# Side-chain swaps in a nanobody designed against an Olsenella barstar-domain protein

The starting design was a 124-residue nanobody (VHH) that could not be placed on its target with any confidence. That target was a barstar (barnase inhibitor) domain-containing protein from an unclassified Olsenella, and the sequence used may be one domain of it. All structures and binding effects were computed, not measured.

Target: MKKVELRESALGGPEELHALLARELGFPTYYGGNLSALADCLEELAAPTRITLEQDGSRRGDGSWFDRARAVIERSGIQNPTLEVVIHA

Starting design: QVQLQESGGGLVQAGGSLRLSCAASEHNDSIILTGWFRQAPGKEREFVAAITRNGRITYYADSVKGRFTISRDNAKRTQYLQMSSLKPEDTAVYYCAAKYSILGYDSPESYDYWGQGTQVTVSS

Predicted starting complex, target first:
């Protein structure tokens, strides 16, 4: 099983999130680093994968870049049975 | 219509374990998320954990990370909260809850169905 941990407090922005996921999950070298590309790659994962999201202790549910990425990851976990999503709030 | 019934609460020493169960009275395909909240005397109800109907997405409060595990058995219409490494701070009434969407998974006011609660007491 591949395991990846995304810590909101440790990521400086969406570029770091996309780079981390592409590296750890082996996305293609042409990966575009946007939410549509992320959804496509996550929905095509064939190996058992767990993504754990660690959110900061403060609530920021105002549509921040991390919240938008989380929404994509959650949707992909619903649609791809090889993907497990764990969210620590 | 849907009624939730908690069980498994009790008195346990610090460091101990308990397993809470939440059984639903009937099947409801529209319920997408089920979870647990807890409330200590004089405090607001706080989120503990939640799980989607298909079991693929789990949510945990930071305070229970690594100690509690939520699971479900859809054939029995039951979800479980396995609590380990219990601390006196975990003492509370634990409520099972259910809702139609994952949005607001940690907001008690967004949940549509609630159980009656089960007392968990962790002695030092």
């Amino acid at each position: 099983m591949k395991k990846v941990e995304l810590r909101e407090s440790a990521l400086g922005g969406p570029e770091e999130l996309h780079a981390l996921l592409a590296r750890e999950l082996g996305f293609p070298t042409y990966y575009g680093g946007n939410l549509s590309a992320l959804a496509d790659c996550l929905e095509e994962l064939a190996a058992p994968t767990r993504i754990t999201l660690e959110q900061d202790g403060s609530r920021r549910g105002d549509g921040s870049w991390f919240d938008r990425a989380r929404a994509v990851i959650e949707r992909s976990g619903i649609q791809n049975p090889t993907l497990e999503v764990v969210i620590h709030a | 219509q849907v009624q939730l019934q908690e069980s498994g609460g009790g008195l346990v020493q610090a460091g101990g374990s308990l397993r809470l169960s939440c059984a639903a009275s009937e099947h409801n395909d529209s319920i997408i998320l089920t979870g647990w909240f807890r409330q200590a005397p004089g405090k607001e109800r706080e989120f503990v954990a939640a799980i989607t109907r298909n079991g693929r997405i789990t949510y945990y409060a930071d305070s229970v990370k690594g100690r509690f595990t939520i699971s479900r058995d859809n054939a029995k219409r039951t979800q479980y909260l396995q609590m380990s490494s219990l601390k006196p701070e975990d003492t509370a009434v634990y409520y099972c809850a259910a809702k139609y969407s994952i949005l607001g998974y940690d907001s008690p006011e967004s949940y549509d169905y609630w159980g009656q609660g089960t007392q968990v007491t962790v002695s030092s």

Residues are numbered sequentially along each chain, not by an antibody scheme. Each step was compared with the working design, the best sequence up to that point.

## CDR3 and CDR2 against the target's strand and helix

Y105→F, in CDR3, greatly improved predicted binding and was kept. The nanobody now took up a defined pose, with F105 resting against target A89 on a β-strand. The swap removed only a hydroxyl, suggesting that this small nonpolar patch suited a ring without a polar tip.

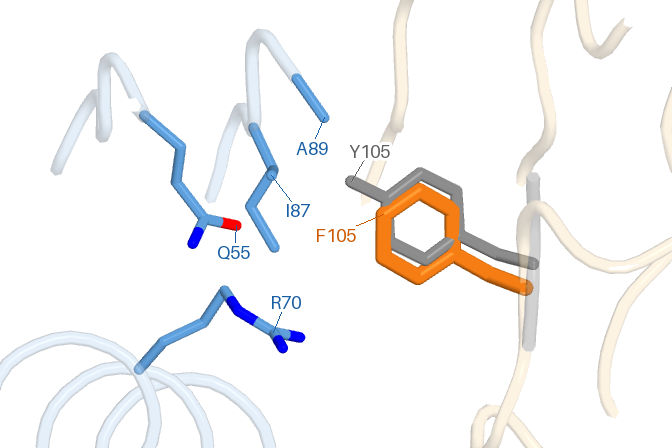
Y105→F beside target R70, I87 and A89, with the old side chain in gray, the new one in orange and target residues in blue. Each close-up shows one of several predicted models, with close polar atoms joined by dashes; the text follows the consensus of the predictions, so the two can differ.

When Y59→K was introduced in CDR2, the predicted complex was far weaker, and tyrosine stayed. Y59 had hydrogen-bonded to target E74 and lain against both E74 and I87, bridging helix and strand. With lysine, no reliable pose emerged. A positive charge might have complemented the glutamate, but it apparently could not replace the ring and its hydroxyl.

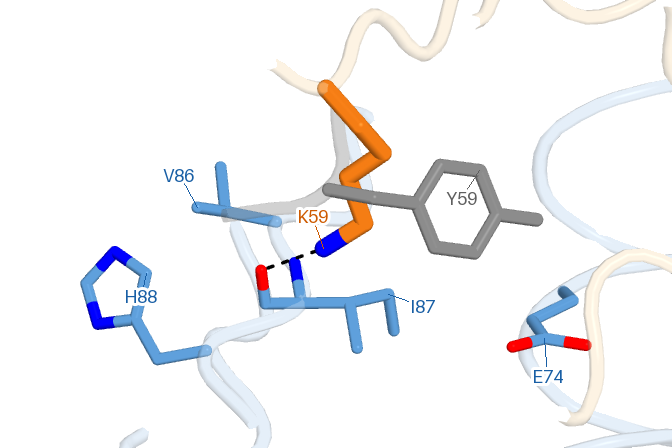
Y59→K with target E74, V86, I87 and H88.

Predicted affinity increased after R56→K, also in CDR2, and the swap joined the working design. Both residues hydrogen-bonded to the backbone of target P81 and paired through their own backbone with target V85. Lysine also packed against P81, perhaps because its slimmer end fitted this loop better than arginine's broad guanidinium group.

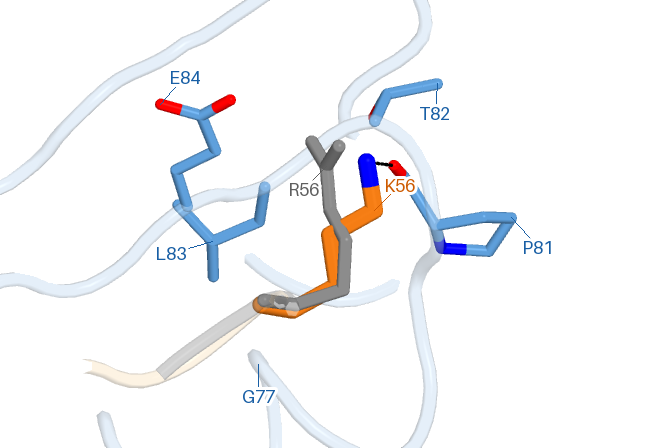
R56→K with target G77, P81, L83 and E84.

I102→N, in CDR3, sharply weakened predicted binding and was dropped. Isoleucine had leaned on target E74, whereas asparagine only grazed target E74 and I78. Binder I57 also lost its contact with target G77. The helix surface seemed to need nonpolar bulk here, which even a glutamate can meet through its methylene groups.

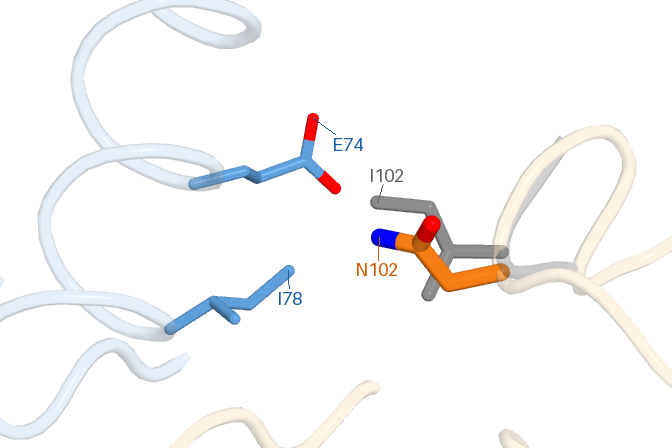
I102→N with target E74 and I78.

## CDR2 along the target's strand edge

With K56→S, the modelled complex was weaker, so lysine remained. Serine preserved the backbone pairing with target V85 and hydrogen-bonded to the backbone of target G77, but it gave up both the hydrogen bond and the packing at target P81. Binder I57 again came away from G77. Serine was probably too short to reach the loop.

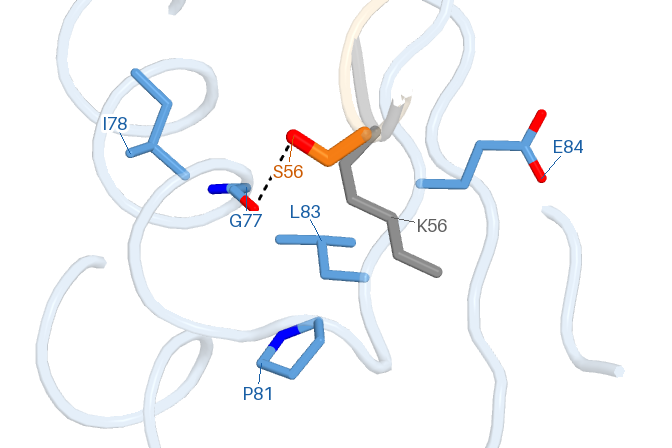
K56→S with target G77, I78 and P81.

Computed affinity fell steeply following I57→E, which was discarded. I57 had nestled among target E74, G77, I78 and V85, where helix meets strand, and the variant had no dependable pose. A likely cause was the cost of burying a carboxylate in a largely nonpolar site beside the target's own glutamate.

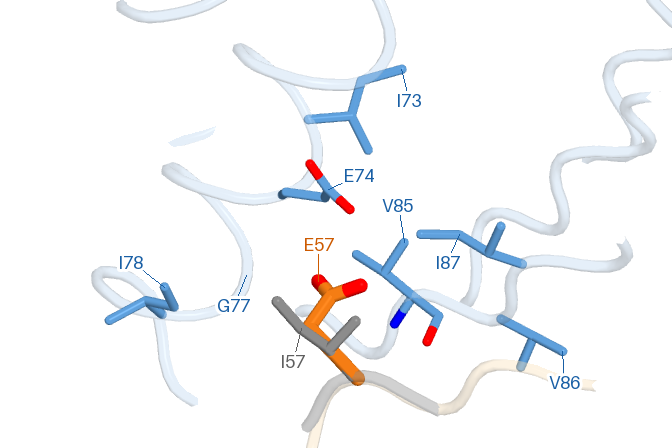
I57→E laid onto the earlier design's pose, with target E74, G77, I78 and V85.

T58→S left predicted binding essentially unchanged, and the working design kept threonine. Either residue formed main-chain hydrogen bonds with the backbone of target V85 and I87, as neighbouring strands do in a β-sheet. Threonine's methyl group appeared to add little to that pairing.

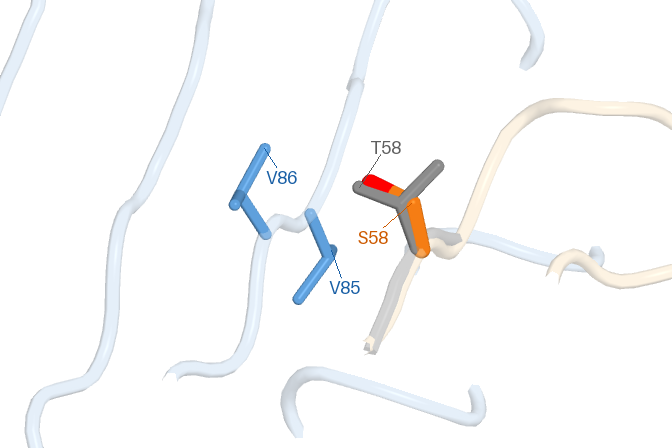
T58→S with target V85 and V86.

When Y59→W was introduced, the complex was predicted to be much weaker, and the swap was rejected. Tyrosine's hydrogen bond to target E74 and its packing against E74 and I87 gave way to an uncertain pose. Aromatic character alone seemed insufficient, since tryptophan is larger and holds its hydrogen-bond donor in a different place.

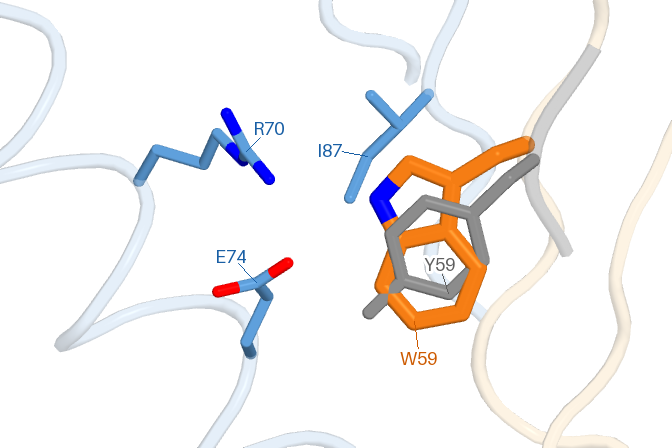
Y59→W laid onto the earlier design's pose, with target R70, E74 and I87.

Predicted affinity decreased with T58→I, so threonine stayed. The backbone hydrogen bonds to target V85 and I87 persisted, and the contacts therefore did not explain the loss. Together with the serine result, it suggested a preference for a small, hydroxyl-bearing side chain.

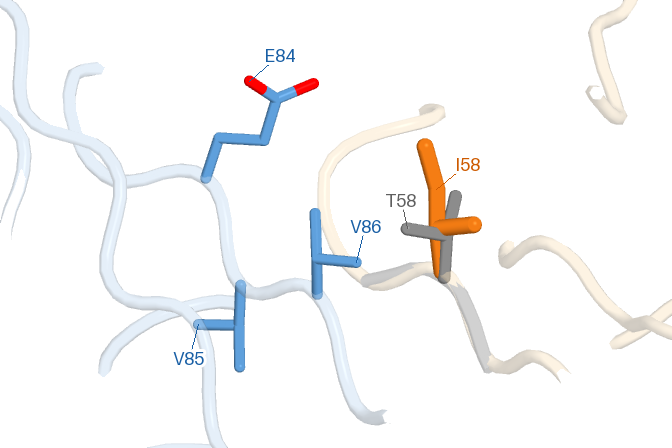
T58→I with target E84, V85 and V86.

I57→M greatly weakened computed binding and was not retained. Where isoleucine had fitted between the target helix and V85, methionine left the nanobody without a settled placement. Both are hydrophobic, so the longer, more flexible chain probably had an unsuitable shape for the site.

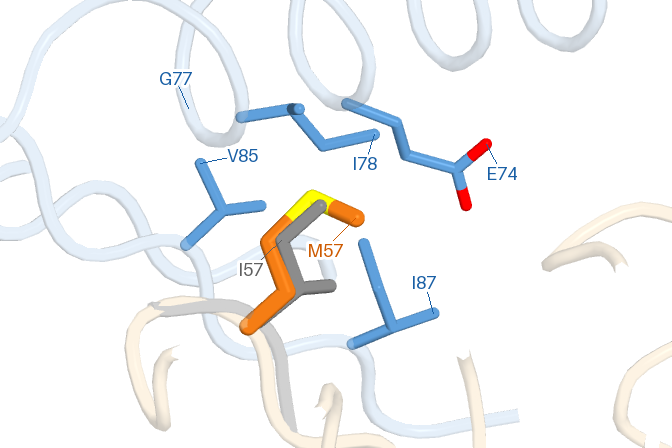
I57→M with target E74, G77, I78 and V85.

## Around target I87 and A89

When the reversal F105→Y was made, the modelled complex was far weaker, and phenylalanine was kept. Both rings touched target A89, but with tyrosine the binder's framework residue D62 lost its backbone hydrogen bond to A89. The hydroxyl may have disturbed this end of the strand pairing, which would agree with the first step.

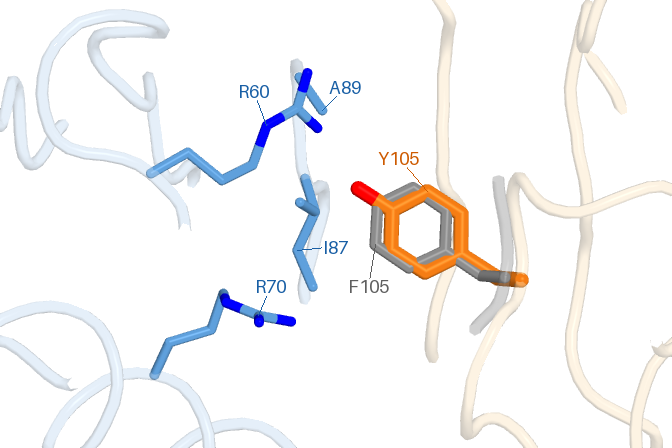
F105→Y with target R60, R70, I87 and A89.

Expected affinity dropped sharply after Y59→P, which was set aside. Tyrosine's bridge between target E74 and I87 was removed, and no trustworthy pose remained. Proline offers neither an aromatic ring nor a hydroxyl, and its constrained backbone may also have distorted the pairing next to it.

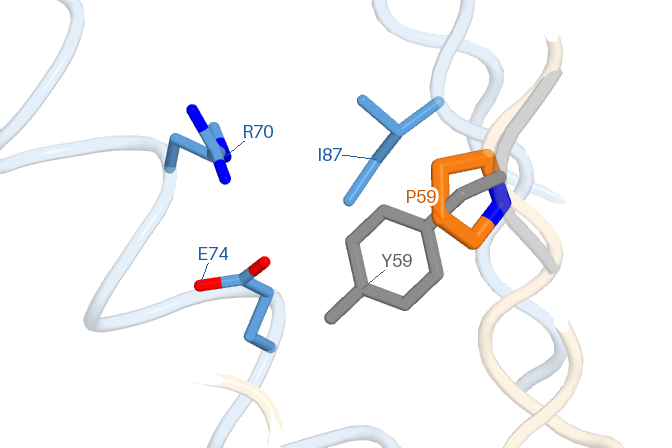
Y59→P laid onto the earlier design's pose, with target R70, E74 and I87.

## The helix–strand junction and the CDR3 periphery

I57→F weakened predicted binding by a large margin, leaving the working design as it was. Isoleucine's contacts with target E74, G77, I78 and V85 gave way to an ill-defined complex. The rigid ring was probably too bulky for the space between helix and strand.

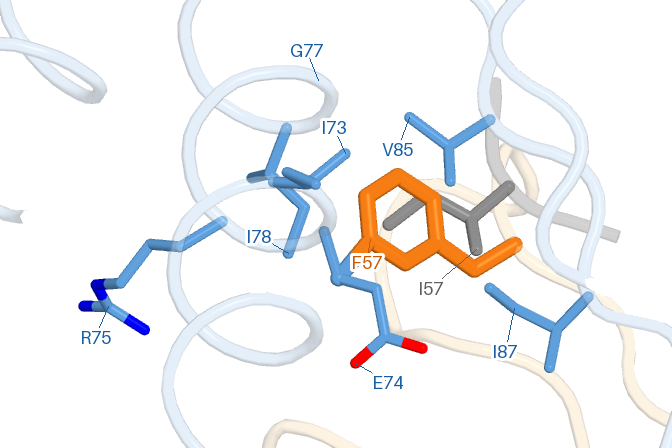
I57→F with target E74, G77, I78 and V85.

With L103→E in CDR3, the predicted complex was tighter, and the swap was carried forward. Neither residue made a lasting contact with the target, so direct interactions did not account for the gain. Glutamate may have suited a solvent-facing position or influenced the loop's shape.

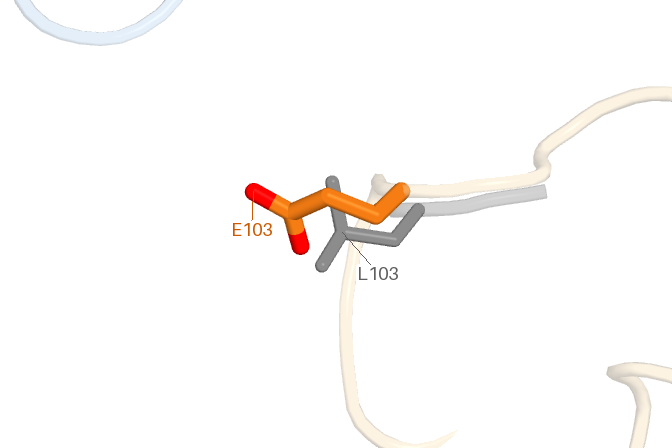
L103→E, with no target residue close enough to be drawn.

Computed affinity rose following I57→V, which entered the working design. Valine still touched target E74, G77 and V85 but no longer reached target I78, against which binder T52 and I102 now packed. Removing one carbon while keeping the β-branch may have let these neighbours settle onto the helix.

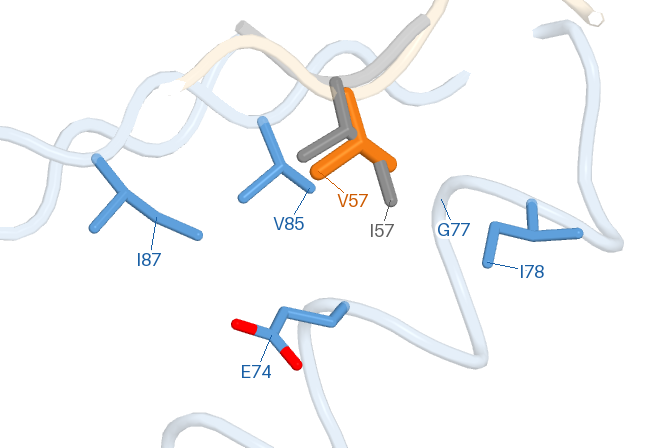
I57→V with target E74, G77, I78 and V85.

D106→L, in CDR3, made no appreciable difference to predicted binding, and aspartate remained. Neither side chain engaged the target consistently, which may be why exchanging a charge for a hydrophobic group mattered so little.

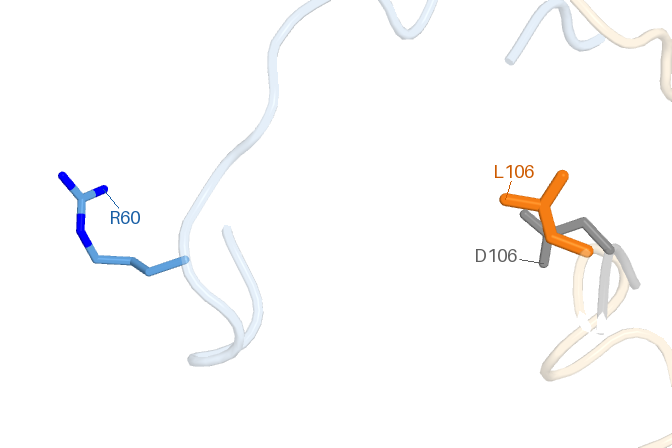
D106→L with target R60.

When V57→L was introduced, the modelled complex was weaker, and valine was retained. Leucine kept the contacts with target E74 and V85 and reached I78 and I87, but left G77. Binder T52 lost its packing against target I78. A close approach of like charges, binder K65 and target R7, also disappeared, though this did not rescue the design. Leucine branches farther from the backbone and may have nudged CDR2 off the helix.

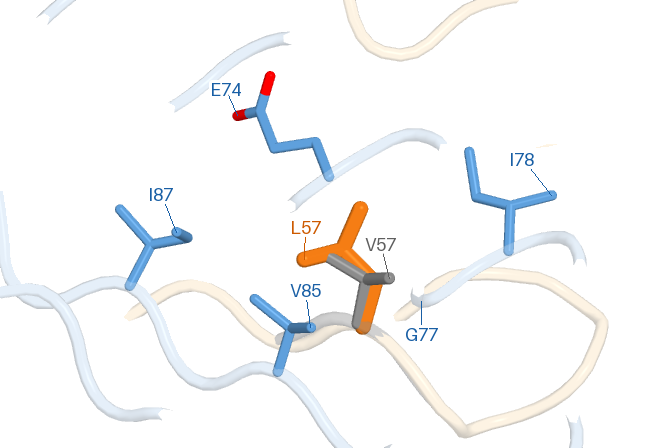
V57→L with target E74, G77, I78, V85 and I87.

## The assembled interface

The best design carried R56→K/I57→V/L103→E/Y105→F. It had a confidently modelled interface and was predicted to bind far better than the start.

Final design: QVQLQESGGGLVQAGGSLRLSCAASEHNDSIILTGWFRQAPGKEREFVAAITRNGKVTYYADSVKGRFTISRDNAKRTQYLQMSSLKPEDTAVYYCAAKYSIEGFDSPESYDYWGQGTQVTVSS

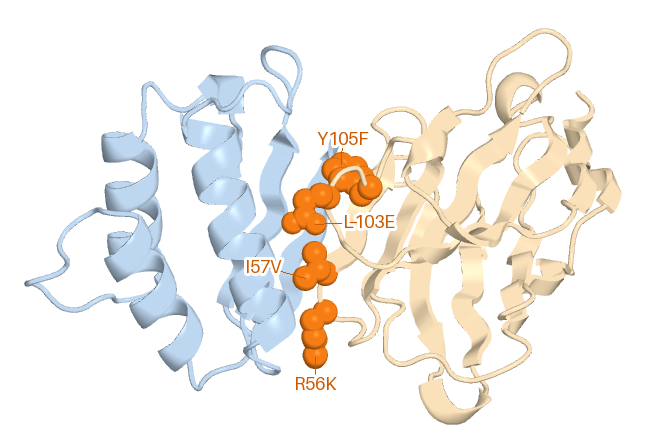
The whole final complex, with the target in pale blue, the binder in pale orange and the side chains that differ from the start as orange spheres.

The predictions favored a binder that paired with the target's strand from V85 to A89, using the backbone of binder K56, T58, Y60 and D62, while covering the adjacent helix. Several contributing binder residues were never varied. T52 rested on target I78, N54 hydrogen-bonded to the backbone of target G77 and I78, Y60 lay against target V86 and H88, and K65 formed a salt bridge with target E54.

Among the binder positions tested, the predictions favored lysine at 56 to reach target P81, a compact β-branched hydrophobe at 57, preferably valine, and threonine or serine at 58. They also favored tyrosine at 59 to bridge target E74 and I87, nonpolar isoleucine at 102 against the helix, and phenylalanine at 105 against target A89. Away from the contacts, glutamate was preferred to leucine at 103, while 106 accepted either aspartate or leucine. The choices to avoid, on these predictions, were serine at 56, an acidic, long or bulky side chain at 57, isoleucine at 58, any of the tested replacements for Y59, asparagine at 102 and a ring hydroxyl at 105.